# Changing a minibinder against a YbjN domain-containing protein

The target is a YbjN domain-containing protein from Rikenellaceae.

Target sequence: MKTRITLLLLTLALLFPATTAWGADGPSAFAKRTQKEIMAYLRDAGYAPQIDEDGDILFTYQELKCYISLEDGDEGELFTKTFLLFSIPEDMTATDEVLLREAINKANEEYRMVKCYYTDTRILFMVDSWIRNASDYTSFFKLYMRGLHYASNEVMYGEE

Starting binder sequence: MARRRLSKDQILEVLRRARRRLRRNPDDDESLEWFRMYARLLIRALKYTGVSKEKIEELTRLLRRARDGDGYDEFGDAFERVVRS

In silico complex, binder last:
């Protein structure tokens, strides 16, 4: 059974109930415990993580706002998203989009594990991962952040 | 999808719009971030128009050191000169 938006899954929130369709039952005890362990890891690593209003972990990585969301899977695993968001200018044109799509395509081709895409309002860089415990996540955290850092620099800054 | 190569005229159009956008909000960190993004993408697009590697490196250096409106104006002026040359 895939996750269902309407009843049993959290959107990006660990607690609640602002989005009943997503968190009608709230996050599992396992998801809550895992999030706490990831938070502890981030604090020990010198970040100042907090839980944002959507229930995601929010912290600063090298001047960038970074988010970590956890969602219960169907078989006792957790789906994690580790991501950066950037605003898009309101007056982006079709010509501007040609430039952006080319840079995004190159970033997606060049950097493993990281996907990049945009919506009407945001450019997103995201690492998705299935985990069965906090150690699965924290063991690769530095690689996730390195990927996000490089991919976002490729599109946004060009700094090495 | 359509071909990704922009003409020099299209590149200038994007640059000039980005310069106007920044001039409307010159002290805004988000506007500065957007300008740097566009500038970087425009340098990349310019590589496919036959501009010399030397000119591309010059624009890259100017962008890297730009810190304020004067630096971004210097970059924009240099970029337009390179495209028109």
């Amino acid at each position: 059974m895939k996750t269902r938006i309407t009843l049993l899954l959290l959107t990006l929130a660990l607690l609640f109930p602002a989005t009943t369709a997503w968190g009608a039952d709230g996050p599992s005890a396992f998801a809550k415990r895992t999030q706490k362990e990831i938070m502890a890891y981030l604090r020990d690593a010198g970040y100042a993580p907090q839980i944002d209003e959507d229930g995601d972990i929010l912290f600063t990585y090298q001047e960038l706002k970074c988010y970590i969301s956890l969602e219960d899977g169907d078989e006792g695993e957790l789906f994690t998203k580790t991501f950066l968001l950037f605003s898009i200018p309101e007056d982006m044109t079709a010509t501007d989009e040609v430039l952006l799509r080319e840079a995004i395509n190159k970033a997606n081709e060049e950097y493993r594990m990281v996907k990049c895409y945009y919506t009407d309002t945001r450019i997103l860089f995201m690492v998705d991962s299935w985990i069965r415990n906090a150690s699965d996540y924290t063991s690769f955290f530095k690689l996730y952040m390195r990927g996000l850092h490089y991919a976002s620099n490729e599109v946004m800054y060009g700094e090495e | 999808m359509a071909r990704r190569r922009l003409s020099k005229d299209q590149i200038l159009e994007v640059l000039r719009r980005a310069r106007r956008r920044l001039r409307r909000n010159p002290d805004d960190d988000e506007s500065l971030e957007w300008f740097r993004m566009y500038a970087r993408l425009l340098i990349r697009a310019l590589k496919y128009t036959g501009v010399s590697k030397e000119k591309i490196e010059e624009l890259t250096r100017l962008l890297r050191r730009a810190r304020d409106g004067d630096g971004y104006d210097e970059f924009g002026d240099a970029f337009e000169r390179v495209v028109r040359s």

All structures and binding outcomes here are predicted by computation, not measured.

## Step 1: V14->T and M37->F

If we introduce V14->T and M37->F, the prediction is looser binding. In the starting design, our baseline, V14 in helix 1 rests against target T95 and L99, and M37 in helix 2 meets target M156. The variant cannot be placed reliably on the target. Threonine adds polarity and phenylalanine adds bulk, but this step cannot separate their effects.

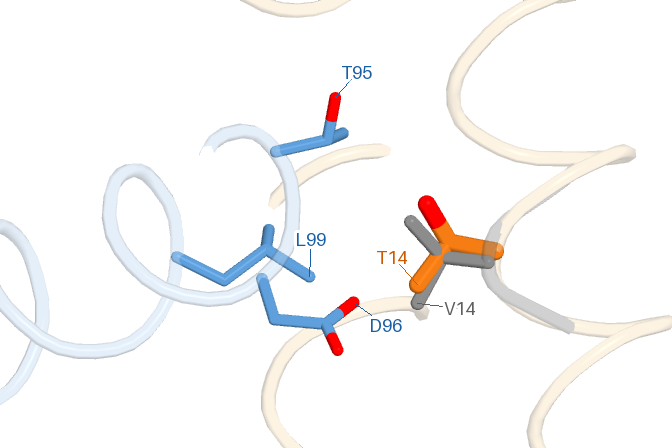
V14->T laid onto the baseline pose, with the old side chain gray, the new one orange and target T95, D96 and L99 blue. Dashes in these pictures mark polar contacts in a single prediction; the text goes by what most predictions agree on, which may be fewer bonds.

## Step 2: Q10->H

With Q10->H, the modelled complex seems more loosely bound. Q10, in helix 1, only grazes target T95, yet the histidine variant has no dependable pose. So faint a contact does not explain the loss.

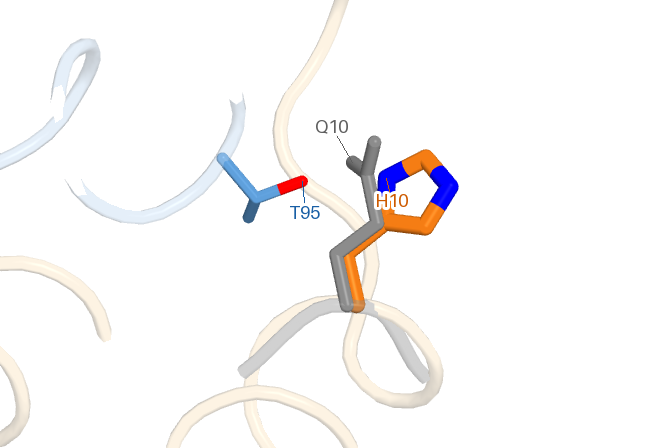
Q10->H laid onto the baseline pose, beside target T95.

## Step 3: W34->R and Y48->V

Predicted engagement of the target by the W34->R, Y48->V variant wanes. Both positions are in helix 2. W34 lies against target S87, I88 and P89 and hydrogen-bonds to the S87 backbone, while Y48 has no lasting contact. The variant's placement is uncertain. Trading a broad indole ring for a charged chain is the likelier cause, though it is not tested alone.

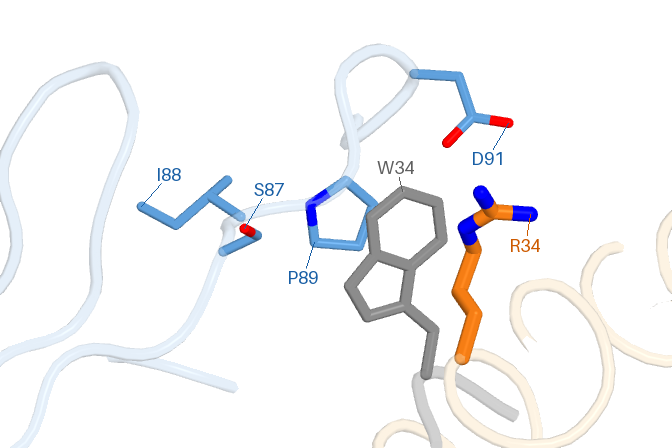
W34->R with target S87, I88, P89 and D91.

## Step 4: M37->F

When introduced alone into this binder, M37->F has essentially no effect on predicted binding. Phenylalanine touches target M156, as methionine does. Binder R40 gains a hydrogen bond to the target Y157 backbone, but binder E33 loses Y157 and binder R21 loses target P89. The baseline stays. This suggests that the loss in step 1 involves V14->T, alone or in combination.

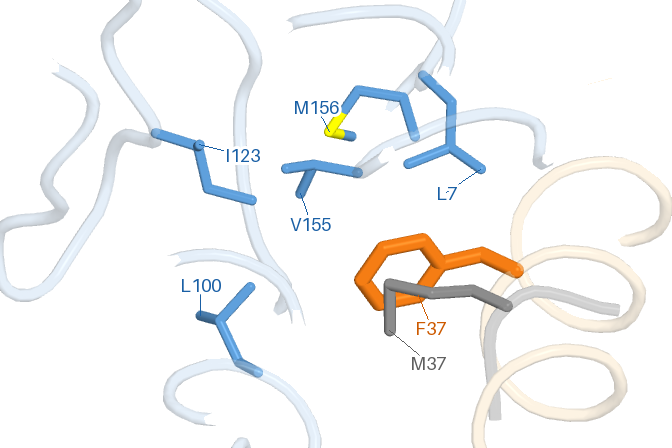
M37->F with target L7, L100, I123, V155 and M156.

## Step 5: R3->M and E33->M

The R3->M, E33->M variant shows far better predicted binding. In the N-terminal loop, R3 has no stable contact, whereas M3 reaches target L99 and E102. In helix 2, E33 touches and hydrogen-bonds to target Y157, whereas M33 nestles against F86, M156 and Y157.

Both changes replace a charge with a flexible nonpolar chain. The added hydrophobic contact plausibly outweighs the loss of that hydrogen bond, of binder V14's contact with target L99, and of binder R44's salt bridge to target E154. The credit cannot be divided here, and both changes enter the baseline.

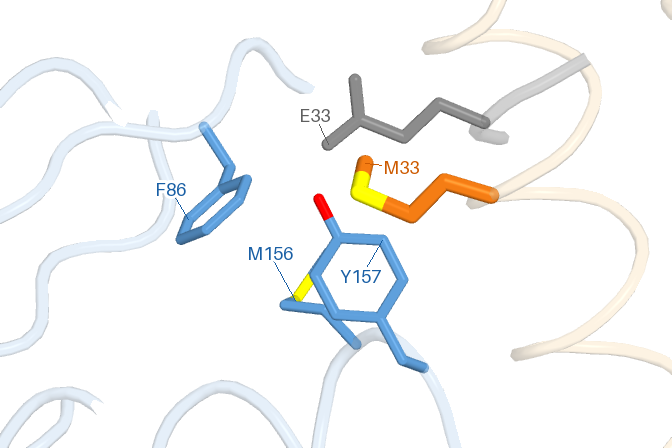
E33->M with target F86, M156 and Y157.

## Step 6: R17->E and R40->K

R17->E and R40->K give what is predicted to be a far poorer binder than the baseline. R17, in helix 1, touches target D91 and T93, hydrogen-bonds to T93 and forms a salt bridge with D96. R40, in helix 2, hydrogen-bonds to the backbone of target E154 and G158.

No trustworthy pose emerges for the variant. Glutamate would face like charges, and lysine lacks arginine's broad hydrogen-bonding head, so either change could contribute.

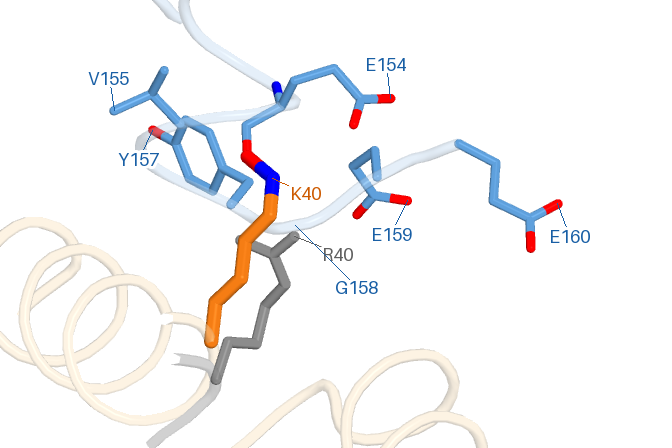
R40->K with target E154, V155, Y157, G158, E159 and E160.

## Step 7: R21->K and L41->A

If we introduce R21->K and L41->A, predicted binding holds about steady. In helix 1, K21 keeps the salt bridge to target D91 but gives up P89. In helix 2, A41 keeps target L99 but no longer reaches A103.

Other binder residues adjust: V14 gains target L99, W34 gains M92, M3 loses L99, and R17 trades T93 for a salt bridge with D91. Keeping the positive charge at 21 may help the interface absorb these shifts. Neither change is carried forward.

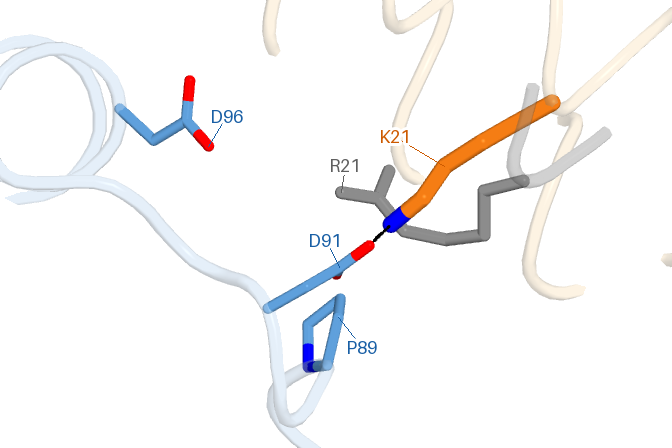
R21->K with target P89, D91 and D96.

## Step 8: Y38->F

With Y38->F, the modelled complex seems far more tightly bound. Y38, in helix 2, contacts only target D96. F38 adds the nonpolar M92 and L99, and binder V14 now reaches D96 as well. The change removes just a hydroxyl, which is costly to bury without a hydrogen-bond partner, so the ring probably settles more easily into this largely hydrophobic site. F38 joins the baseline.

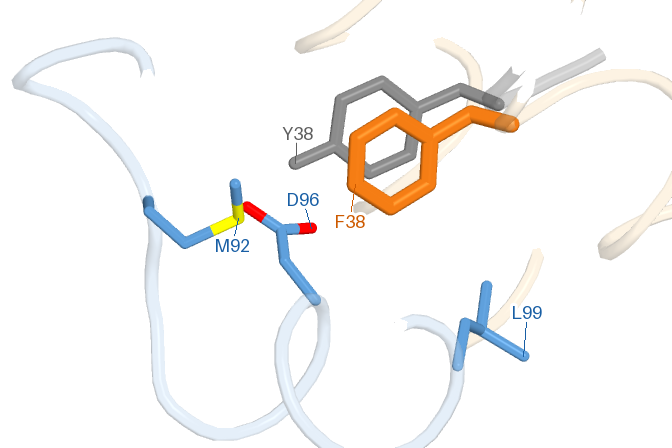
Y38->F with target M92, D96 and L99.

## Step 9: M33->Q

Engagement of the target by the M33->Q variant is predicted to weaken. Glutamine touches and hydrogen-bonds to target Y157, much like the original glutamate, but lets go of F86 and M156. Hydrophobic contact appears to be worth more here than that bond, which supports a role for M33 in step 5. The baseline keeps methionine.

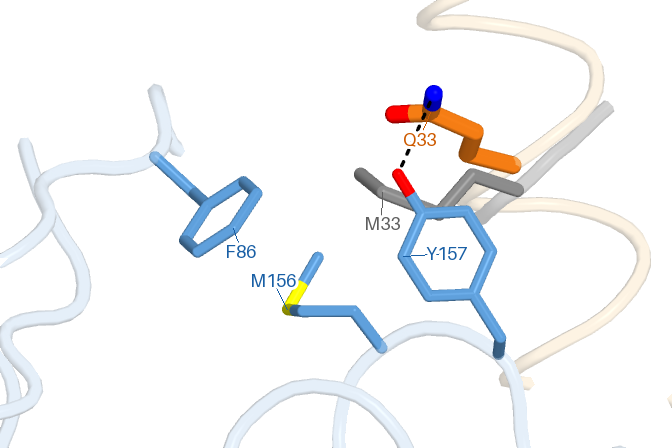
M33->Q with target F86, M156 and Y157.

## Step 10: E30->K

When introduced into this binder, E30->K has little effect on predicted binding. E30, in helix 2, by now only brushes target S87, and K30 makes no consistent contact. Tolerance of a charge reversal suggests a position at the rim of the interface. The baseline is unchanged.

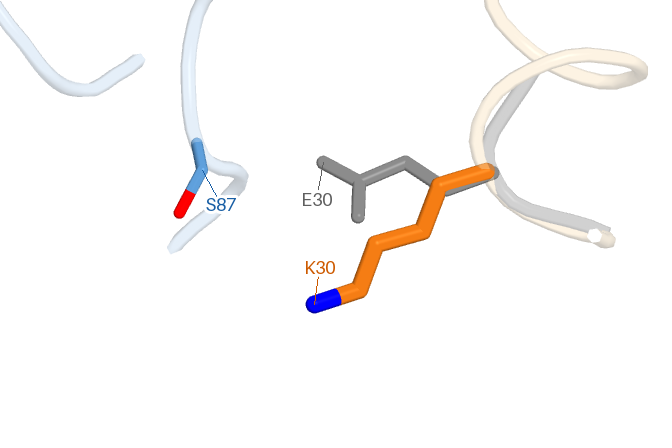
E30->K near target S87.

## Step 11: M37->F

On the current baseline, the M37->F variant shows better predicted binding. M37 touches target V155 and M156, and F37 keeps both while extending to L100 and A103, so the ring seems to fill the hydrophobic site more fully.

The same change is neutral in step 4. Since then M3, M33 and F38 have entered, and the latter two, as helix neighbors, may seat the ring differently. F37 is carried forward.

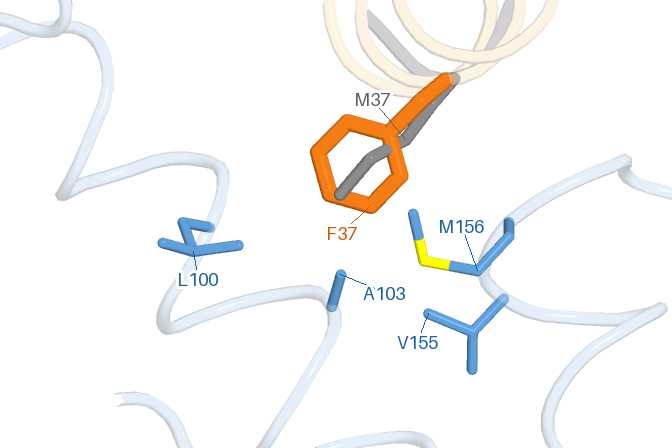
M37->F with target L100, A103, V155 and M156.

## Step 12: M33->F

M33->F yields what is predicted to be a far poorer binder than the baseline. F33 retains target M156 and Y157 but loses F86. Along helix 2, F37 loses target A103, F38 loses L99, and R40 loses its hydrogen bond to the E154 backbone. New contacts from binder R17 to target D96 and binder R40 to target Y157 do not compensate. A rigid ring may nudge the helix out of position where methionine can bend to fit.

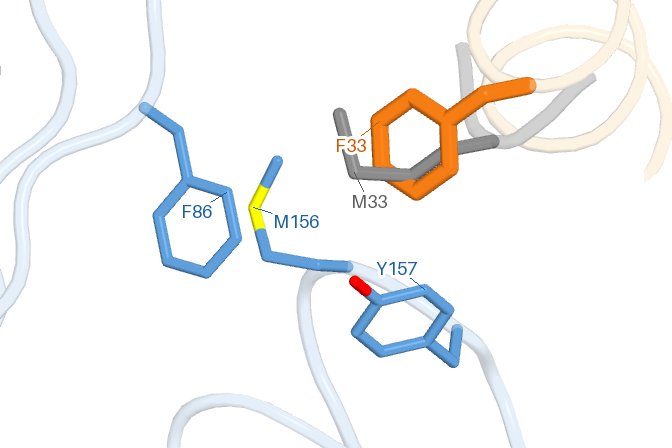
M33->F with target F86, M156 and Y157.

## Step 13: R81->A

If we introduce R81->A, we can expect roughly steady binding. Position 81 is in helix 4, and neither side chain keeps any contact with the target, which fits the outcome. The baseline stays.

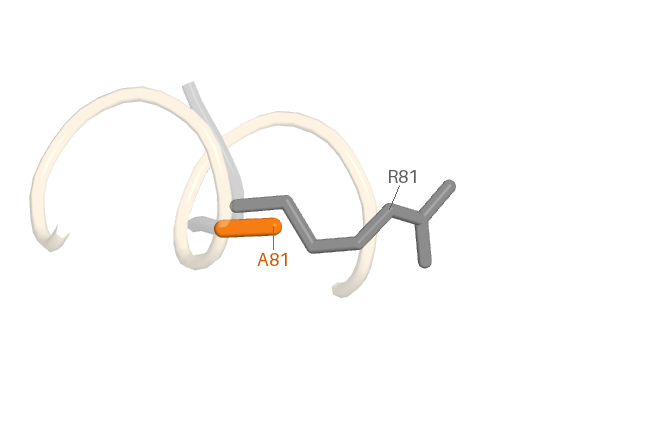
R81->A, with no target residue close enough to be drawn.

## Step 14: A2->S and K53->E

With A2->S and K53->E, the modelled complex seems about as tightly bound. In the N-terminal loop, S2 skims target V98 just as alanine does. Position 53, in helix 3, stays clear of the target with either charge. Neither change is adopted.

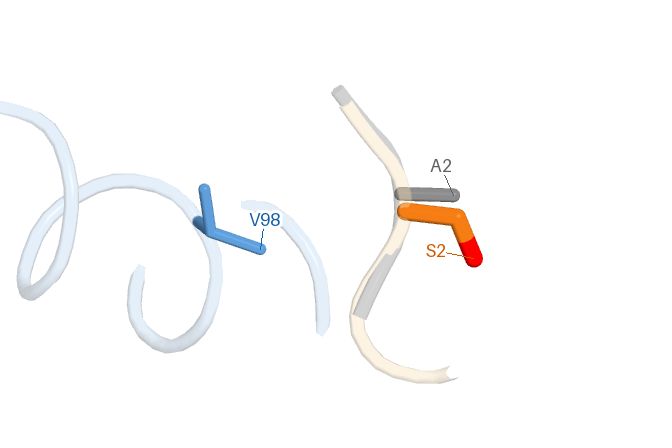
A2->S beside target V98.

## Step 15: E30->N

Predicted engagement of the target by the E30->N variant persists at about the same level. Asparagine, like glutamate, makes only glancing contact with target S87. Binder W34 picks up target L100 without an evident benefit, and the baseline keeps E30.

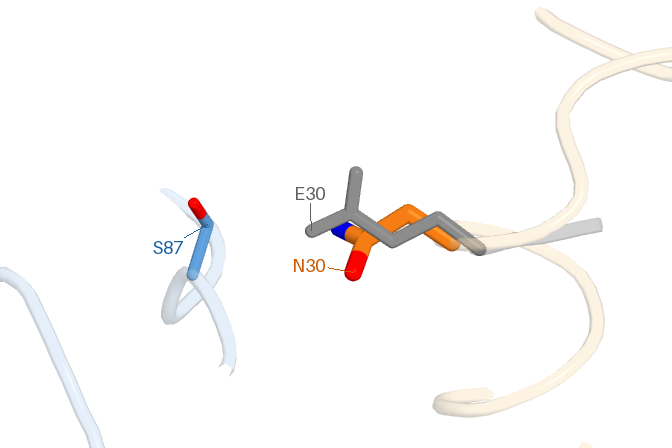
E30->N beside target S87.

## Step 16: A2->V and L41->F

When introduced together, A2->V and L41->F impair predicted binding. The faint contact at position 2 moves from target V98 to E102, and binder M1 loses V98. F41 keeps leucine's contacts with target L99 and A103 and adds E102. The ring may crowd this target helix, or valine may displace the binder's N-terminus. The pair leaves the cause open, and the baseline stays.

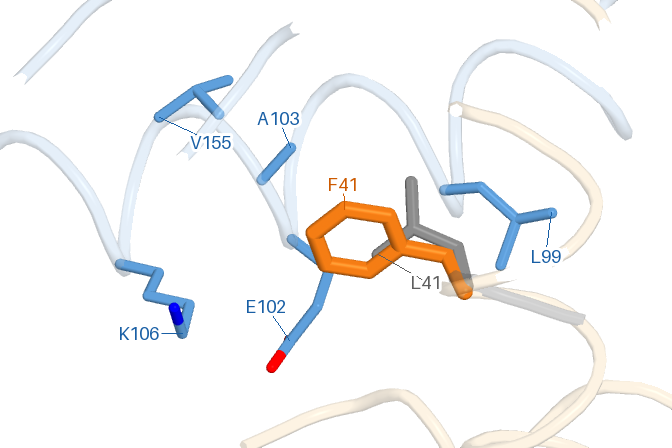
L41->F with target L99, E102, A103, K106 and V155.

## Step 17: E30->S

The E30->S variant shows essentially unchanged predicted binding. Serine loses even the light touch on target S87. With lysine, asparagine and serine all tolerated, position 30 seems to contribute little. The baseline is retained.

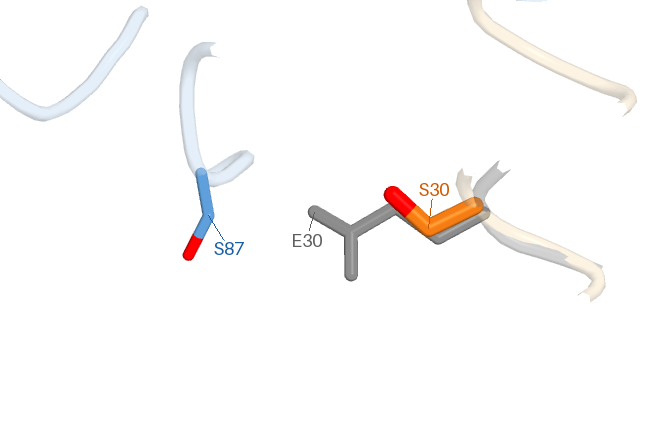
E30->S near target S87.

## Step 18: R17->Q and R21->Q

R17->Q and R21->Q make for a far poorer predicted binder than the baseline. Q17 hydrogen-bonds to target D91 and its backbone, but loses T93 and the salt bridge to D96. Q21 loses target P89 and the salt bridge to D91, which it now scarcely reaches. Binder M1 also loses target V98, and binder V14 loses D96.

Neutral amides appear to be poor substitutes for positive charges facing these aspartates. This agrees with steps 6 and 7, though neither arginine is ever changed alone.

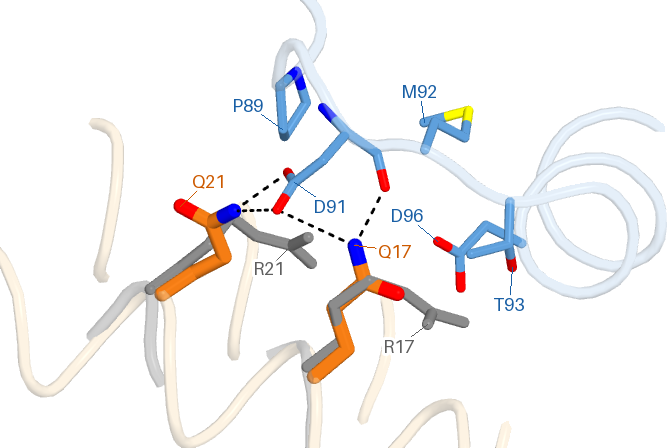
R17->Q and R21->Q with target P89, D91, M92, T93 and D96.

## The final design

The best design is the baseline from step 11, carrying R3->M, E33->M, M37->F and Y38->F. Its predicted binding is far better than the start's, and its interface is modelled with confidence.

Final binder sequence: MAMRRLSKDQILEVLRRARRRLRRNPDDDESLMWFRFFARLLIRALKYTGVSKEKIEELTRLLRRARDGDGYDEFGDAFERVVRS

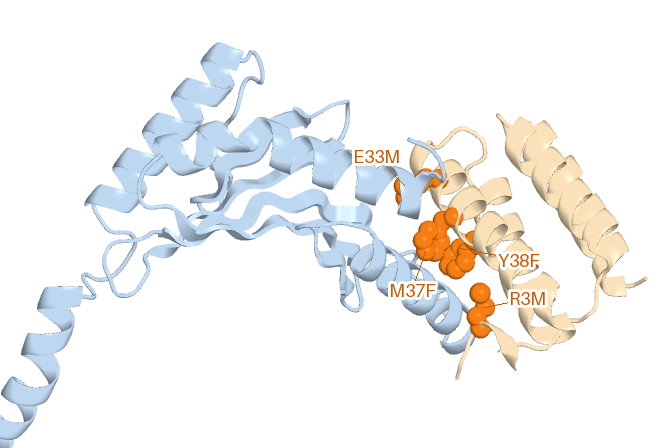
The whole final complex, with the target pale blue, the binder pale orange and the side chains that differ from the start as orange spheres.

## What this target wants from a binder

The predictions favor a well-fitted hydrophobic face on helix 2. Binder position 33 does best with flexible methionine against target F86, M156 and Y157. Phenylalanine suits position 38, against target M92, D96 and L99, and in the improved background it also suits 37, against L100, A103, V155 and M156. Binder W34 covers target S87 to P89, while binder M3, L6, V14, L41 and L42 gather around target L99.

Around this core, the predictions favor positive charge. Binder R17, R21 and R24 pair with target D96 and D91, and lysine appears acceptable at 21. Binder R36 and R40 hydrogen-bond to the target backbone between E154 and Y157, and binder R44 pairs with target E102. Binder positions 30, 53 and 81 tolerate the changes tried.

Single changes argue against histidine at 10, glutamine or phenylalanine at 33, and tyrosine at 38. Paired changes, less conclusively, argue against threonine at 14, arginine at 34, lysine at 40, phenylalanine at 41, and giving up the positive charges at 17 and 21.